Mutations in a minibinder against a Microbacteriaceae dihydrofolate reductase family protein

The target was a dihydrofolate reductase family protein from Microbacteriaceae.

Target sequence: MAQLLVDYITSLDGYGSAEGWPGLWGMGGPDYFSFLDEDGREDYALLLGATTYRLFARFAETGEEFTDELAARTKYVFSHGLDEPLGLGDSTLVRNDPVAFVRELKQRDRPLRTIGSPTLVRSLLAAGLVDRYRVVVFPVVNGATGADRIYDGWPDVTFADIITRTFDGRLQLFEGTPTRSPSPPDPAADAKV

Starting binder sequence: MTLFEYYEAFIEKLEEKGLEKNMDQDEILDVFIEFVREMKEKYGATEELKRFAFIVLQLLQYR

Structure prediction before any mutation:
């Protein structure tokens, strides 16, 4: 069964971006970039929406030498509005029922990751299809300028089998197995003998 | 240049643009595309630049 990872970066208070702030809030570091390089070499397919696909296609206009890198990564593009054929190599358009499609895709072996695509992610979480959630938390609260709040529309979720790591003395990776939790966990249940 | 040195240079470019106006996601991508083209012209389409570009392109989509 393929493993599905949802992977985000956020401010401490859950924003994916902030107006007037640079990428990675200006707080990237060498240990984090070493991790990104190693992690990016792993074999996985991408699950993405139309907005992300269009941005990838715009980036491909930078030059042919960058198009090959995009084509090397298998992409499943979830969209009602895009038409075949998709211009980027190794792209599959999925028009209908993303949950049913991903459930079938998970019967294969290749690991899956979402990239961006918050509407898709909410649907996959609600259907219980996400095996791992990973977030790298930047030490910023964007109370005035925060945008793209990641957790808006999420079901209530608890996490198990937690992994944490600190990069460059400031960035916090949290990764865990999400479980939909329609009510608060009962502390007394964990005290059983 | 290393991956992190490319990142530092890109952030400097974003800060220059951001200080003049607030940028949305599309404007940030435009600055990124321009930056990659400039680095390609200056240093060539090296393996380090290609890895940097792919990594950062994905990070820009995490919102």
């Amino acid at each position: 069964m393929a493993q599905l990872l949802v992977d985000y970066i956020t401010s401490l208070d859950g924003y994916g971006s902030a107006e007037g702030w640079p990428g990675l809030w200006g707080m990237g570091g060498p240990d984090y970039f070493s991790f990104l390089d190693e992690d990016g070499r792993e074999d996985y397919a991408l699950l993405l929406g139309a907005t992300t696909y269009r941005l990838f296609a715009r980036f491909a206009e930078t030059g042919e030498e960058f198009t090959d890198e995009l084509a090397a990564r298998t992409k499943y593009v979830f969209s009602h509005g895009l038409d075949e054929p998709l211009g980027l190599g190794d792209s599959t358009l999925v028009r209908n029922d993303p949950v049913a499609f991903v459930r079938e895709l998970k019967q294969r072996d290749r690991p899956l990751r979402t990239i961006g695509s918050p509407t898709l992610v909410r649907s996959l979480l609600a259907a219980g299809l996400v095996d791992r959630y990973r977030v790298v938390v930047f030490p910023v609260v964007n109370g005035a300028t925060g945008a793209d709040r990641i957790y808006d529309g999420w079901p209530d979720v608890t996490f198990a089998d937690i992994i944490t790591r600190t990069f460059d003395g400031r960035l916090q990776l949290f990764e865990g197995t999400p479980t939909r939790s329609p009510s608060p966990p009962d502390p007394a249940a964990d005290a059983k003998v | 240049m290393t991956l992190f040195e490319y990142y530092e240079a890109f952030i400097e470019k974003l800060e220059e643009k951001g200080l003049e106006k607030n940028m949305d996601q599309d404007e940030i991508l435009d600055v990124f595309i321009e930056f990659v083209r400039e680095m390609k012209e200056k240093y060539g389409a090296t393996e380090e630049l290609k890895r940097f570009a792919f990594i950062v392109l994905q990070l820009l989509q995490y919102r």

Every structure and binding outcome here was computed, and nothing was measured.

Trial 1 made the mutations F4Q and A53E in the starting binder, the first parent. F4 had rested on target G28, G29, P30 and F33, and A53 on target F59 and F66. Binding was evaluated for the pair and predicted to weaken, so the parent stayed. Q4 lost target G28, while E53 left F59 and touched F66 and T67. Both mutations put polar groups against largely nonpolar surfaces, so either could have been responsible.

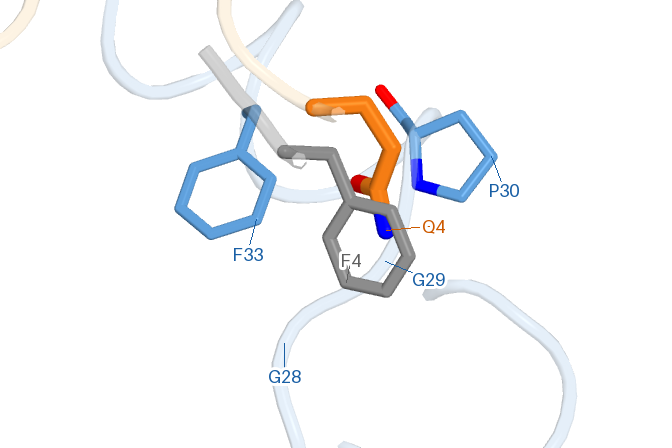
F4Q beside target G28, G29, P30 and F33, with the old side chain gray, the new one orange and the target's residues blue. These views use one predicted model apiece and draw its polar contacts as dashes; a bond that most other predictions lack is treated as absent in the text.

Trial 2 combined Y7F, I33V and K50R. Y7 had hydrogen bonded to the target backbone at G23 and G28 and packed against L24, G28 and F33. I33 had touched target F59, and K50 target E65 and F66. The predictions suggested much poorer binding, and the mutations were dropped. F7 retained only target F33, V33 added T62, and R50 lost E65. Phenylalanine lacks the hydroxyl that can anchor tyrosine to a backbone, a likely cost, though it was not tested alone.

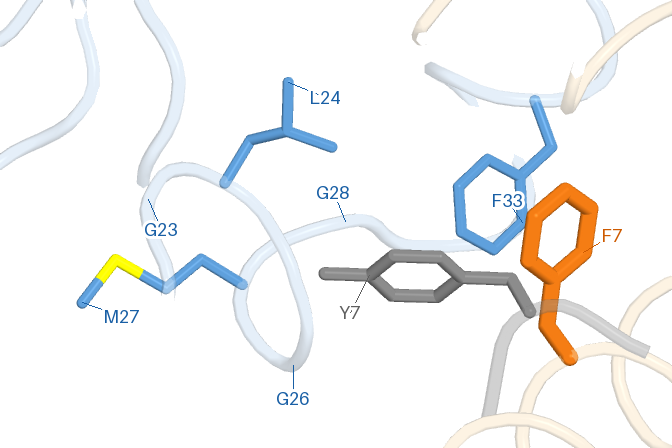
Y7F with target G23, L24, G28 and F33.

Trial 3 introduced E15Y, F32W and I55L. E15 had no stable contact with the target, F32 lay against target F59, and I55 against target L36. With these in place, the modelled binder engaged the target less well than the parent, which was retained. Each new residue had the same partners as the old one, or none for Y15, so the contacts did not explain the decline.

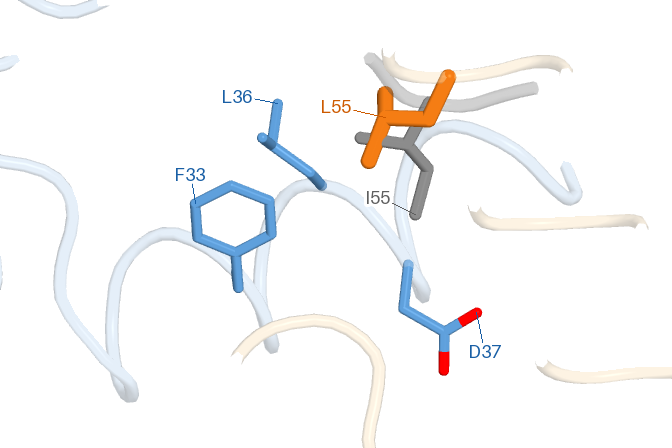
I55L with target F33, L36 and D37.

Trial 4 paired R37K with Y62L. R37 had touched target T62, and Y62 had lain along target strand residues D7, Y8 and I9. The pair was predicted to help binding, and this design became the parent. K37 still touched target T62. L62 packed against target D7 and I9 and formed a backbone hydrogen bond with I9, although binder Y7 lost its bond to G28. The smaller leucine may have let the binder's tail settle against the strand, but its effect was not separated from that of R37K.

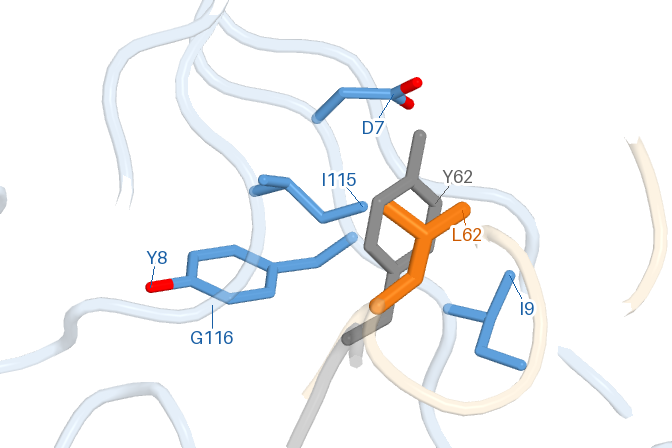
Y62L with target D7, Y8 and I9.

Trial 5 made K21F, L29I and V36L. K21 had touched target G20 and shared a backbone hydrogen bond with it. L29 had packed against target L55 and R58, and V36 against target F66. The set appeared to improve predicted binding, and all three mutations were carried forward. F21 lay against target G23, and binder E20 now bonded to the G20 backbone. Binder I29 and L36 each added target F59 to their position's earlier contacts. Fuller burial of that aromatic ring by the binder's second helix was a plausible reason for the gain.

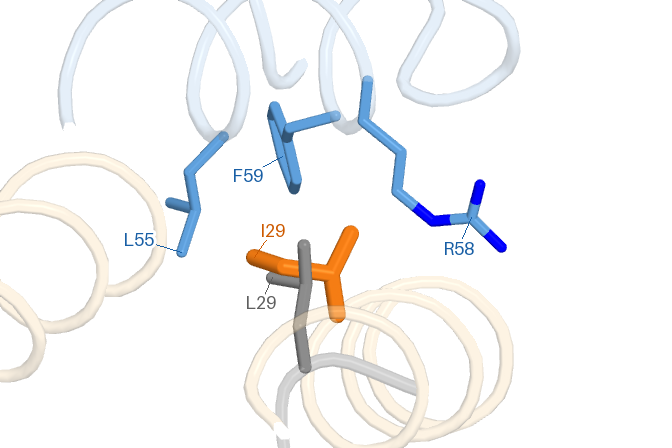
L29I with target L55, R58 and F59.

Trial 6 restored three starting residues through I29L, L36V and L62Y. I29 had touched target L55, R58 and F59, binder L36 target F59 and F66, and L62 target D7, Y8 and I9. With the reversions in place, predicted engagement was weaker than the parent's, and they were discarded. L29 kept the same partners, but V36 no longer reached target F59. Y62 hydrogen bonded to target D7 and touched only I9 otherwise. The result fitted a preference for leucine at binder positions 36 and 62 without isolating either.

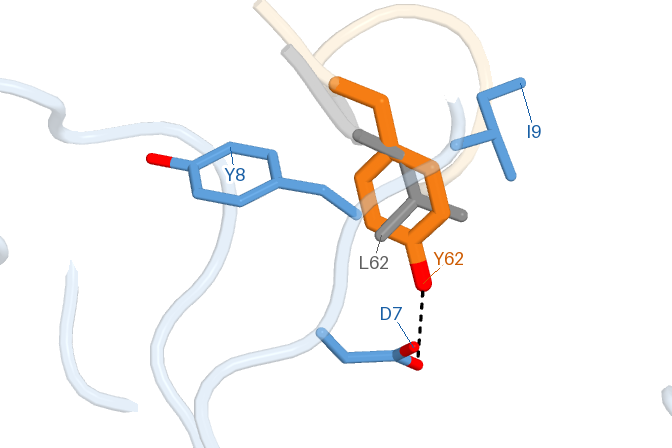
L62Y with target D7, Y8 and I9.

Trial 7 combined F4L, E20K and L57H. F4 had covered target G28 to P30 and F33, E20 had bonded to the backbone of target G20, and L57 had touched target F59. Evaluation predicted a large loss of binding, so the parent stood. L4 only grazed target F33, K20 touched G20 without the hydrogen bond, and the more polar H57 sat against F56 and F59. Leucine apparently could not cover the glycine-rich loop as a flat ring had, although all three mutations may have contributed.

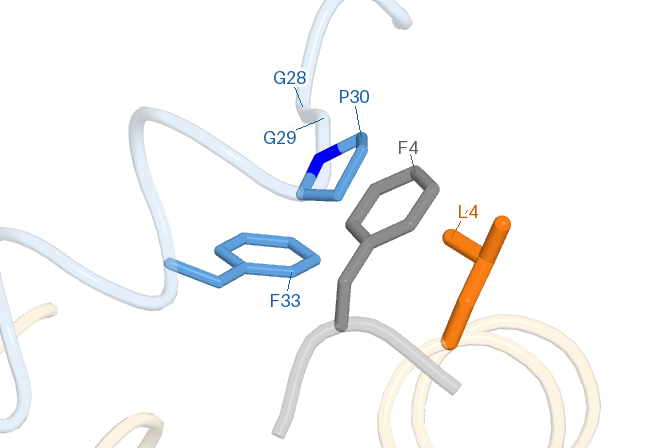
F4L with target G28, G29, P30 and F33.

Trial 8 made F4Q, F54W and L57F. F4 had rested on target G28 to P30 and F33, F54 on target E69, L70 and R73, and L57 on target F59. These mutations seemed to hurt predicted binding badly and were not kept. W54 added target G40, Y44 and L46 and bonded to the G40 backbone, while F57 added F56 and L70. However, Q4 lost target G28 and P30, binder Q58 lost I115, and binder L59 lost Y32 and F33. The larger rings may have displaced their neighbors on the third helix, compounding the loss of F4.

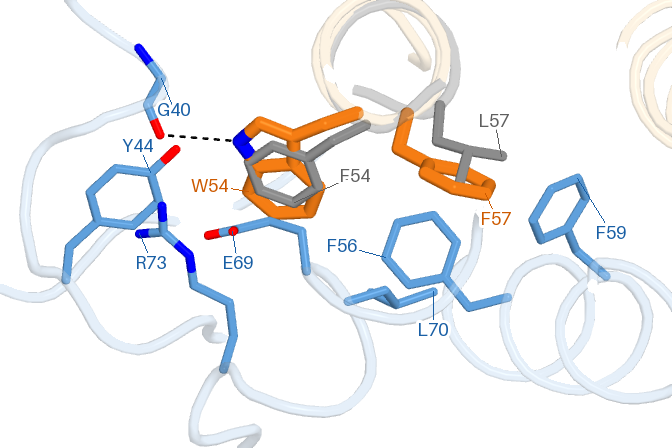
F54W and L57F with target G40, Y44, F56, F59, E69, L70 and R73.

Trial 9 paired F4Q with Y7H. F4 had lain on target G28 to P30 and F33, while Y7 had bonded to the target G23 backbone and touched L24 and F33. With both in place, the modelled binder engaged the target far less well, leaving the parent unchanged. Q4 touched only target G29 and P30. H7 kept the packing partners but lost the hydrogen bond, probably because histidine is shorter. Binder L59 also lost target F33, suggesting that the whole cluster around that ring had loosened.

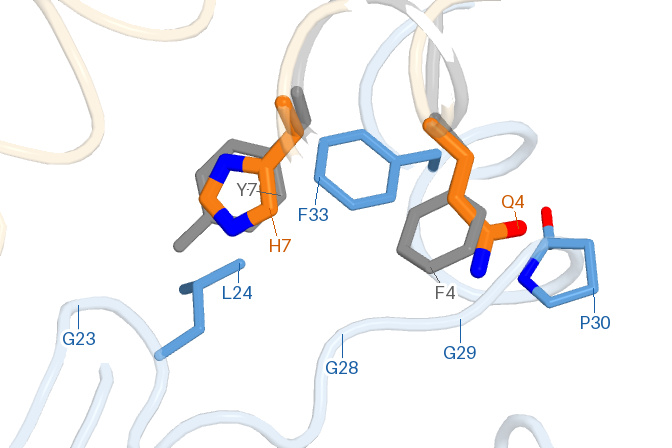
F4Q and Y7H with target G23, L24, G28, G29, P30 and F33.

Trial 10 introduced L59F and Q61R. L59 had sat among target L24, Y32, F33 and L36. Q61 had touched target T52, F56 and I115 and hydrogen bonded to T52 and, through its backbone, to G116. Binding was predicted to suffer, and neither mutation was kept. Binder F59 had the same partners as leucine. R61 preserved both bonds but exchanged target F56 and I115 for L55. Extra bulk at either site, or a partly buried positive charge, could have been the cause.

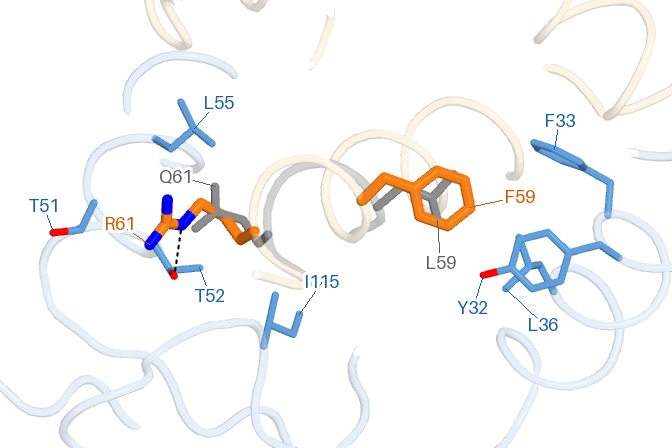
Q61R and L59F with target Y32, F33, L36, T52, L55 and I115.

Trial 11 combined K40H, R51Q and L57W. K40 had formed a salt bridge with target E65 and touched F66. R51 had formed salt bridges with target D37 and E69, close to the like-charged R41, and L57 had touched target F59. The predictions pointed to weaker binding, so the parent remained. H40 made only glancing contact, and Q51 hydrogen bonded to target D37 without the salt bridges. W57 left target F59 for T52, F56, L70 and I115. Its wider reach apparently did not offset the lost charge pairs, or was itself a poor fit.

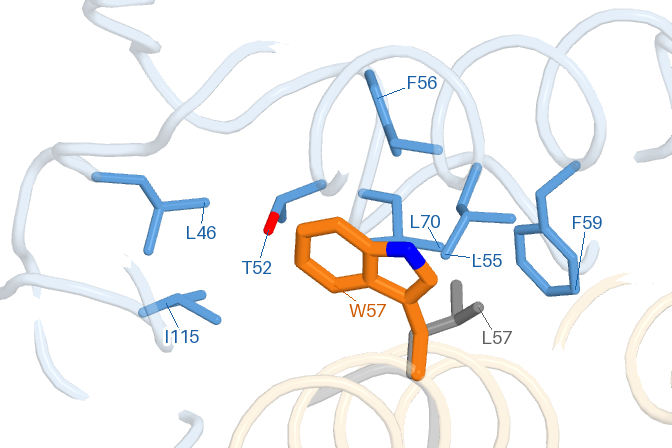
L57W with target T52, F56, F59, L70 and I115.

Trial 12 paired R51Q with Q61E. R51 had bridged to target D37 and E69 near R41, and Q61 had bonded to target T52 and G116. With these mutations, the target was predicted to be engaged about as well as by the parent, which stayed. Q51 hydrogen bonded to target D37, and E61, shaped much like glutamine, kept both bonds. Unless the two effects cancelled, the R51 salt bridges were dispensable, perhaps because repulsion from target R41 offset their benefit.

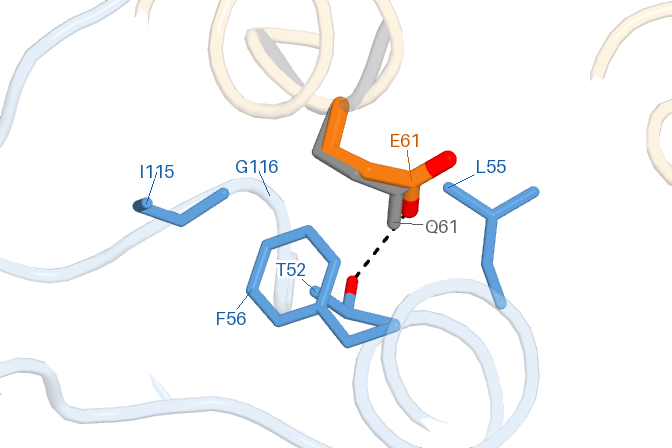
Q61E with target T52, L55, F56, I115 and G116.

Trial 13 made R51Q again, this time with F54L. R51 had paired with target D37 and E69, and F54 had packed against target E69, L70 and R73. Computed binding was weaker, and the pair was dropped. Q51 bonded to target D37 as before, but L54 only brushed G40 and E69. Since R51Q had been tolerated in trial 12, the likelier cause was that leucine could not fill the space left by the ring.

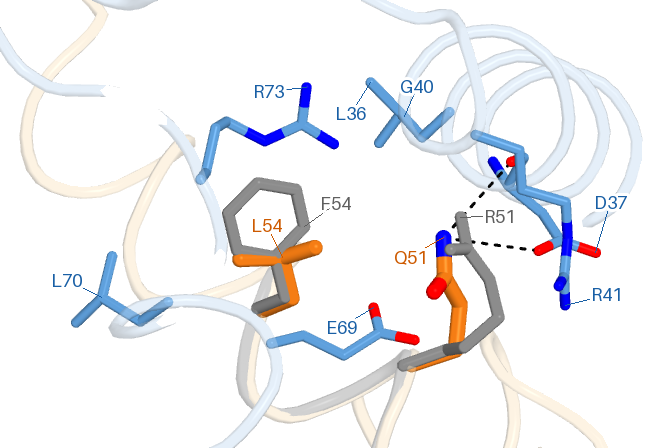
R51Q and F54L with target D37, R41, E69, L70 and R73.

Trial 14 combined Y7S, I55F and Q58V. Y7 had bonded to target G23 and touched L24 and F33. I55 had touched target L36 and D37, and Q58 had bonded to target Y44 and touched I115. The set looked strongly harmful to predicted binding and was discarded. S7 retained only target F33, F55 only L36, and V58 only I115. Binder E20 also lost target G20. As in trials 2 and 9, a large decline accompanied the loss of the tyrosine's bond to G23, suggesting that it was an anchor.

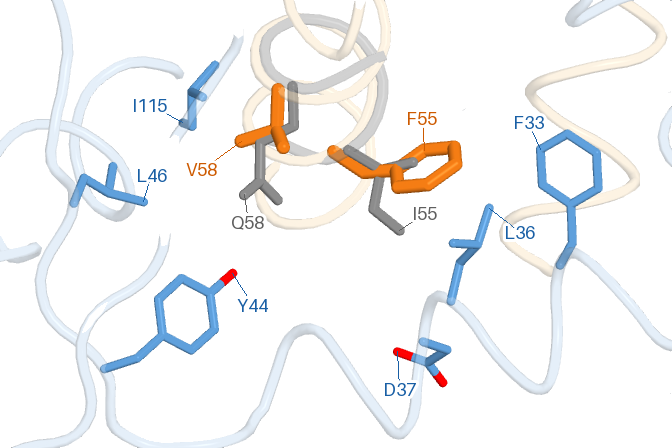
I55F and Q58V with target L36, D37, Y44 and I115.

Trial 15 introduced K40F and L57I. K40 had paired with target E65 and touched F66, and L57 had touched target F59. With both in place, modelled engagement fell below that of the parent, which was kept. F40 touched only target F66, while I57 added F56 and L70. Binder K50 gained a salt bridge to target E65, but binder A45 and L49 lost contact with E65 and F66, respectively. As with K40H, removing a lysine beside this acidic stretch may have been costly, though position 57 changed both times too.

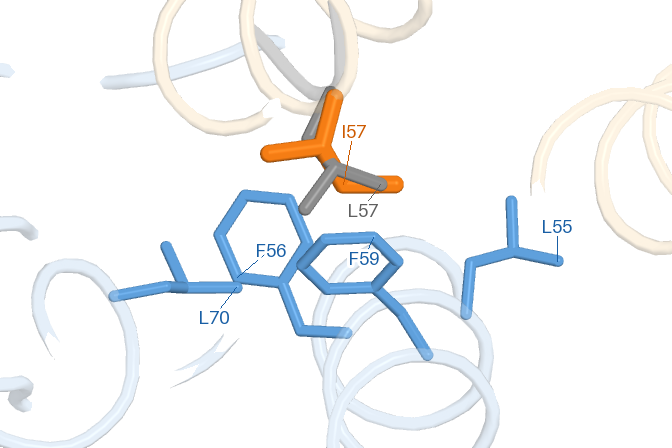
L57I with target F56, F59 and L70.

Trial 16 made N22D, D30S and Q58N. N22 had touched target S17, D30 had formed a salt bridge with target R58, and Q58 had bonded to target Y44 and touched I115. Evaluation predicted stronger binding, and this design became the parent. D22 added a hydrogen bond to the target A18 backbone. S30 had no stable contact, and N58 kept target I115 but not Y44. Aspartate is a good acceptor for a backbone amide, so the new bond may have helped, and neither lost interaction appeared essential.

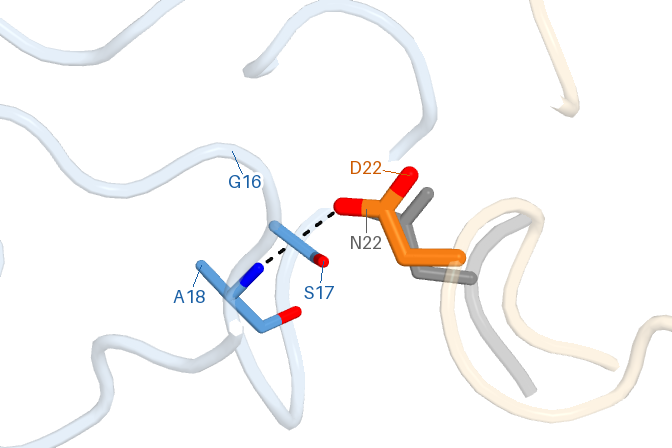
N22D with target G16, S17 and A18.

Trial 17 combined Y7E, I29F and R63L. Y7 had bonded to target G23 and touched L24 and F33, and I29 had packed against target L55, R58 and F59. R63 had touched target G16, bonded to S17 and formed a salt bridge with D148. Predicted binding appeared far worse, so the parent stood. The binder shifted on the target. E7 kept only target F33, F29 kept its position's partners, and L63 touched I9 instead of the polar site. Losing polar anchors at both ends of the binder probably allowed the movement.

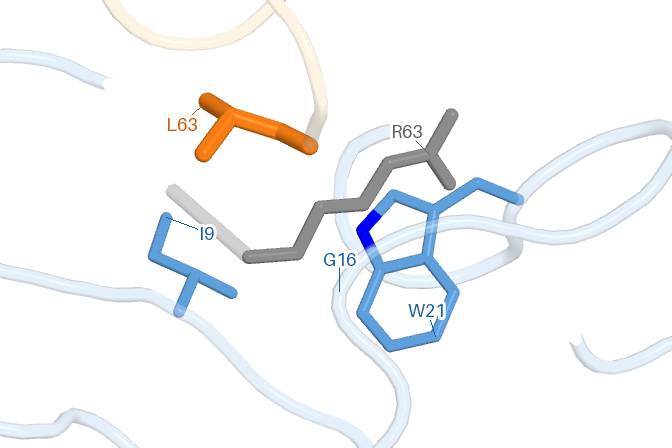
R63L with target I9, G16 and W21, the old binder overlaid on the new pose.

Trial 18 paired F4E with F32M. F4 had covered target G28 to P30 and F33, and F32 had touched target F59. With these in place, the target was predicted to be engaged less well than by the parent, and they were dropped. M32 still touched target F59, but E4 lost G28, and binder L3 lost F33. A carboxylate probably suited this nonpolar patch poorly, although F32M may have shared the blame.

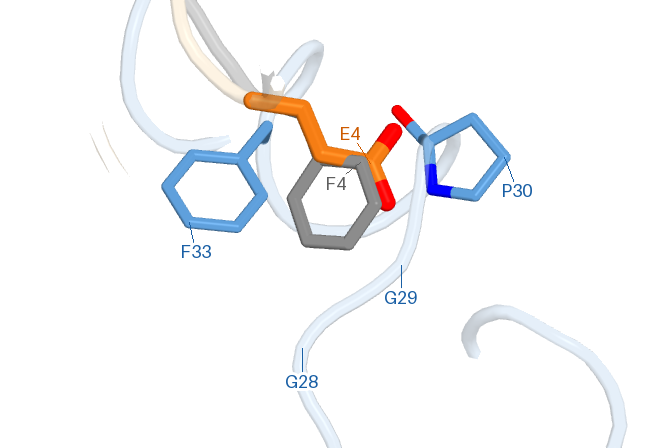
F4E with target G28, G29, P30 and F33.

The best design came from trial 16 and carried K21F, N22D, L29I, D30S, V36L, R37K, Q58N and Y62L. Its modelled interface was confident, and it was predicted to bind far better than the starting binder.

Final binder sequence: MTLFEYYEAFIEKLEEKGLEFDMDQDEIISVFIEFLKEMKEKYGATEELKRFAFIVLNLLQLR

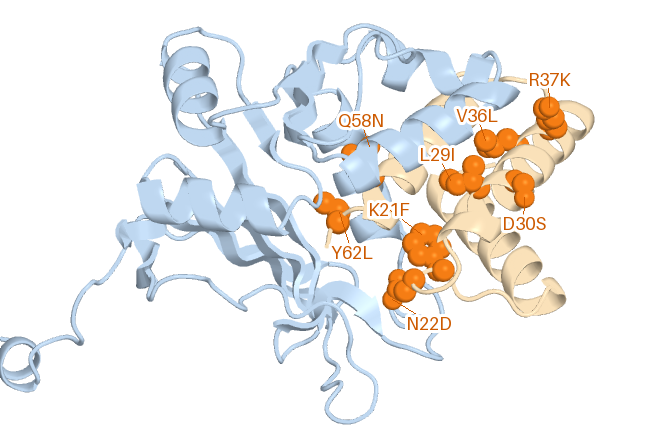
The whole final complex, with the target pale blue, the binder pale orange and side chains that differ from the start as orange spheres.

Overall, the predictions favored a binder with F4 lying across target G28 to P30 and F33, and Y7 reaching the target G23 backbone. Every design that replaced either fared worse, and those lacking Y7 far worse. They also favored medium aliphatic side chains at binder positions 29, 36 and 57 around target F59, at 55 and 59 near target F33 and L36, and at 62 against the target strand. Phenylalanine was preferred at binder 32, beside target F59, and at 54, beside target L70. Because mutations came in groups, these preferences remained inferences.

Among polar residues, the favored binder had E20 and D22 accepting bonds from the target G20 and A18 backbones, K40 beside target E65, and R63 beside target S17 and D148. Glutamine or glutamate at binder 61 served for the bond to target T52, while the salt bridges from binder 30 and 51 seemed optional. The predictions argued against polar or smaller replacements for F4 and Y7, shortening F54, and adding bulk to the third helix, where larger residues often reached more of the target without improving expected binding.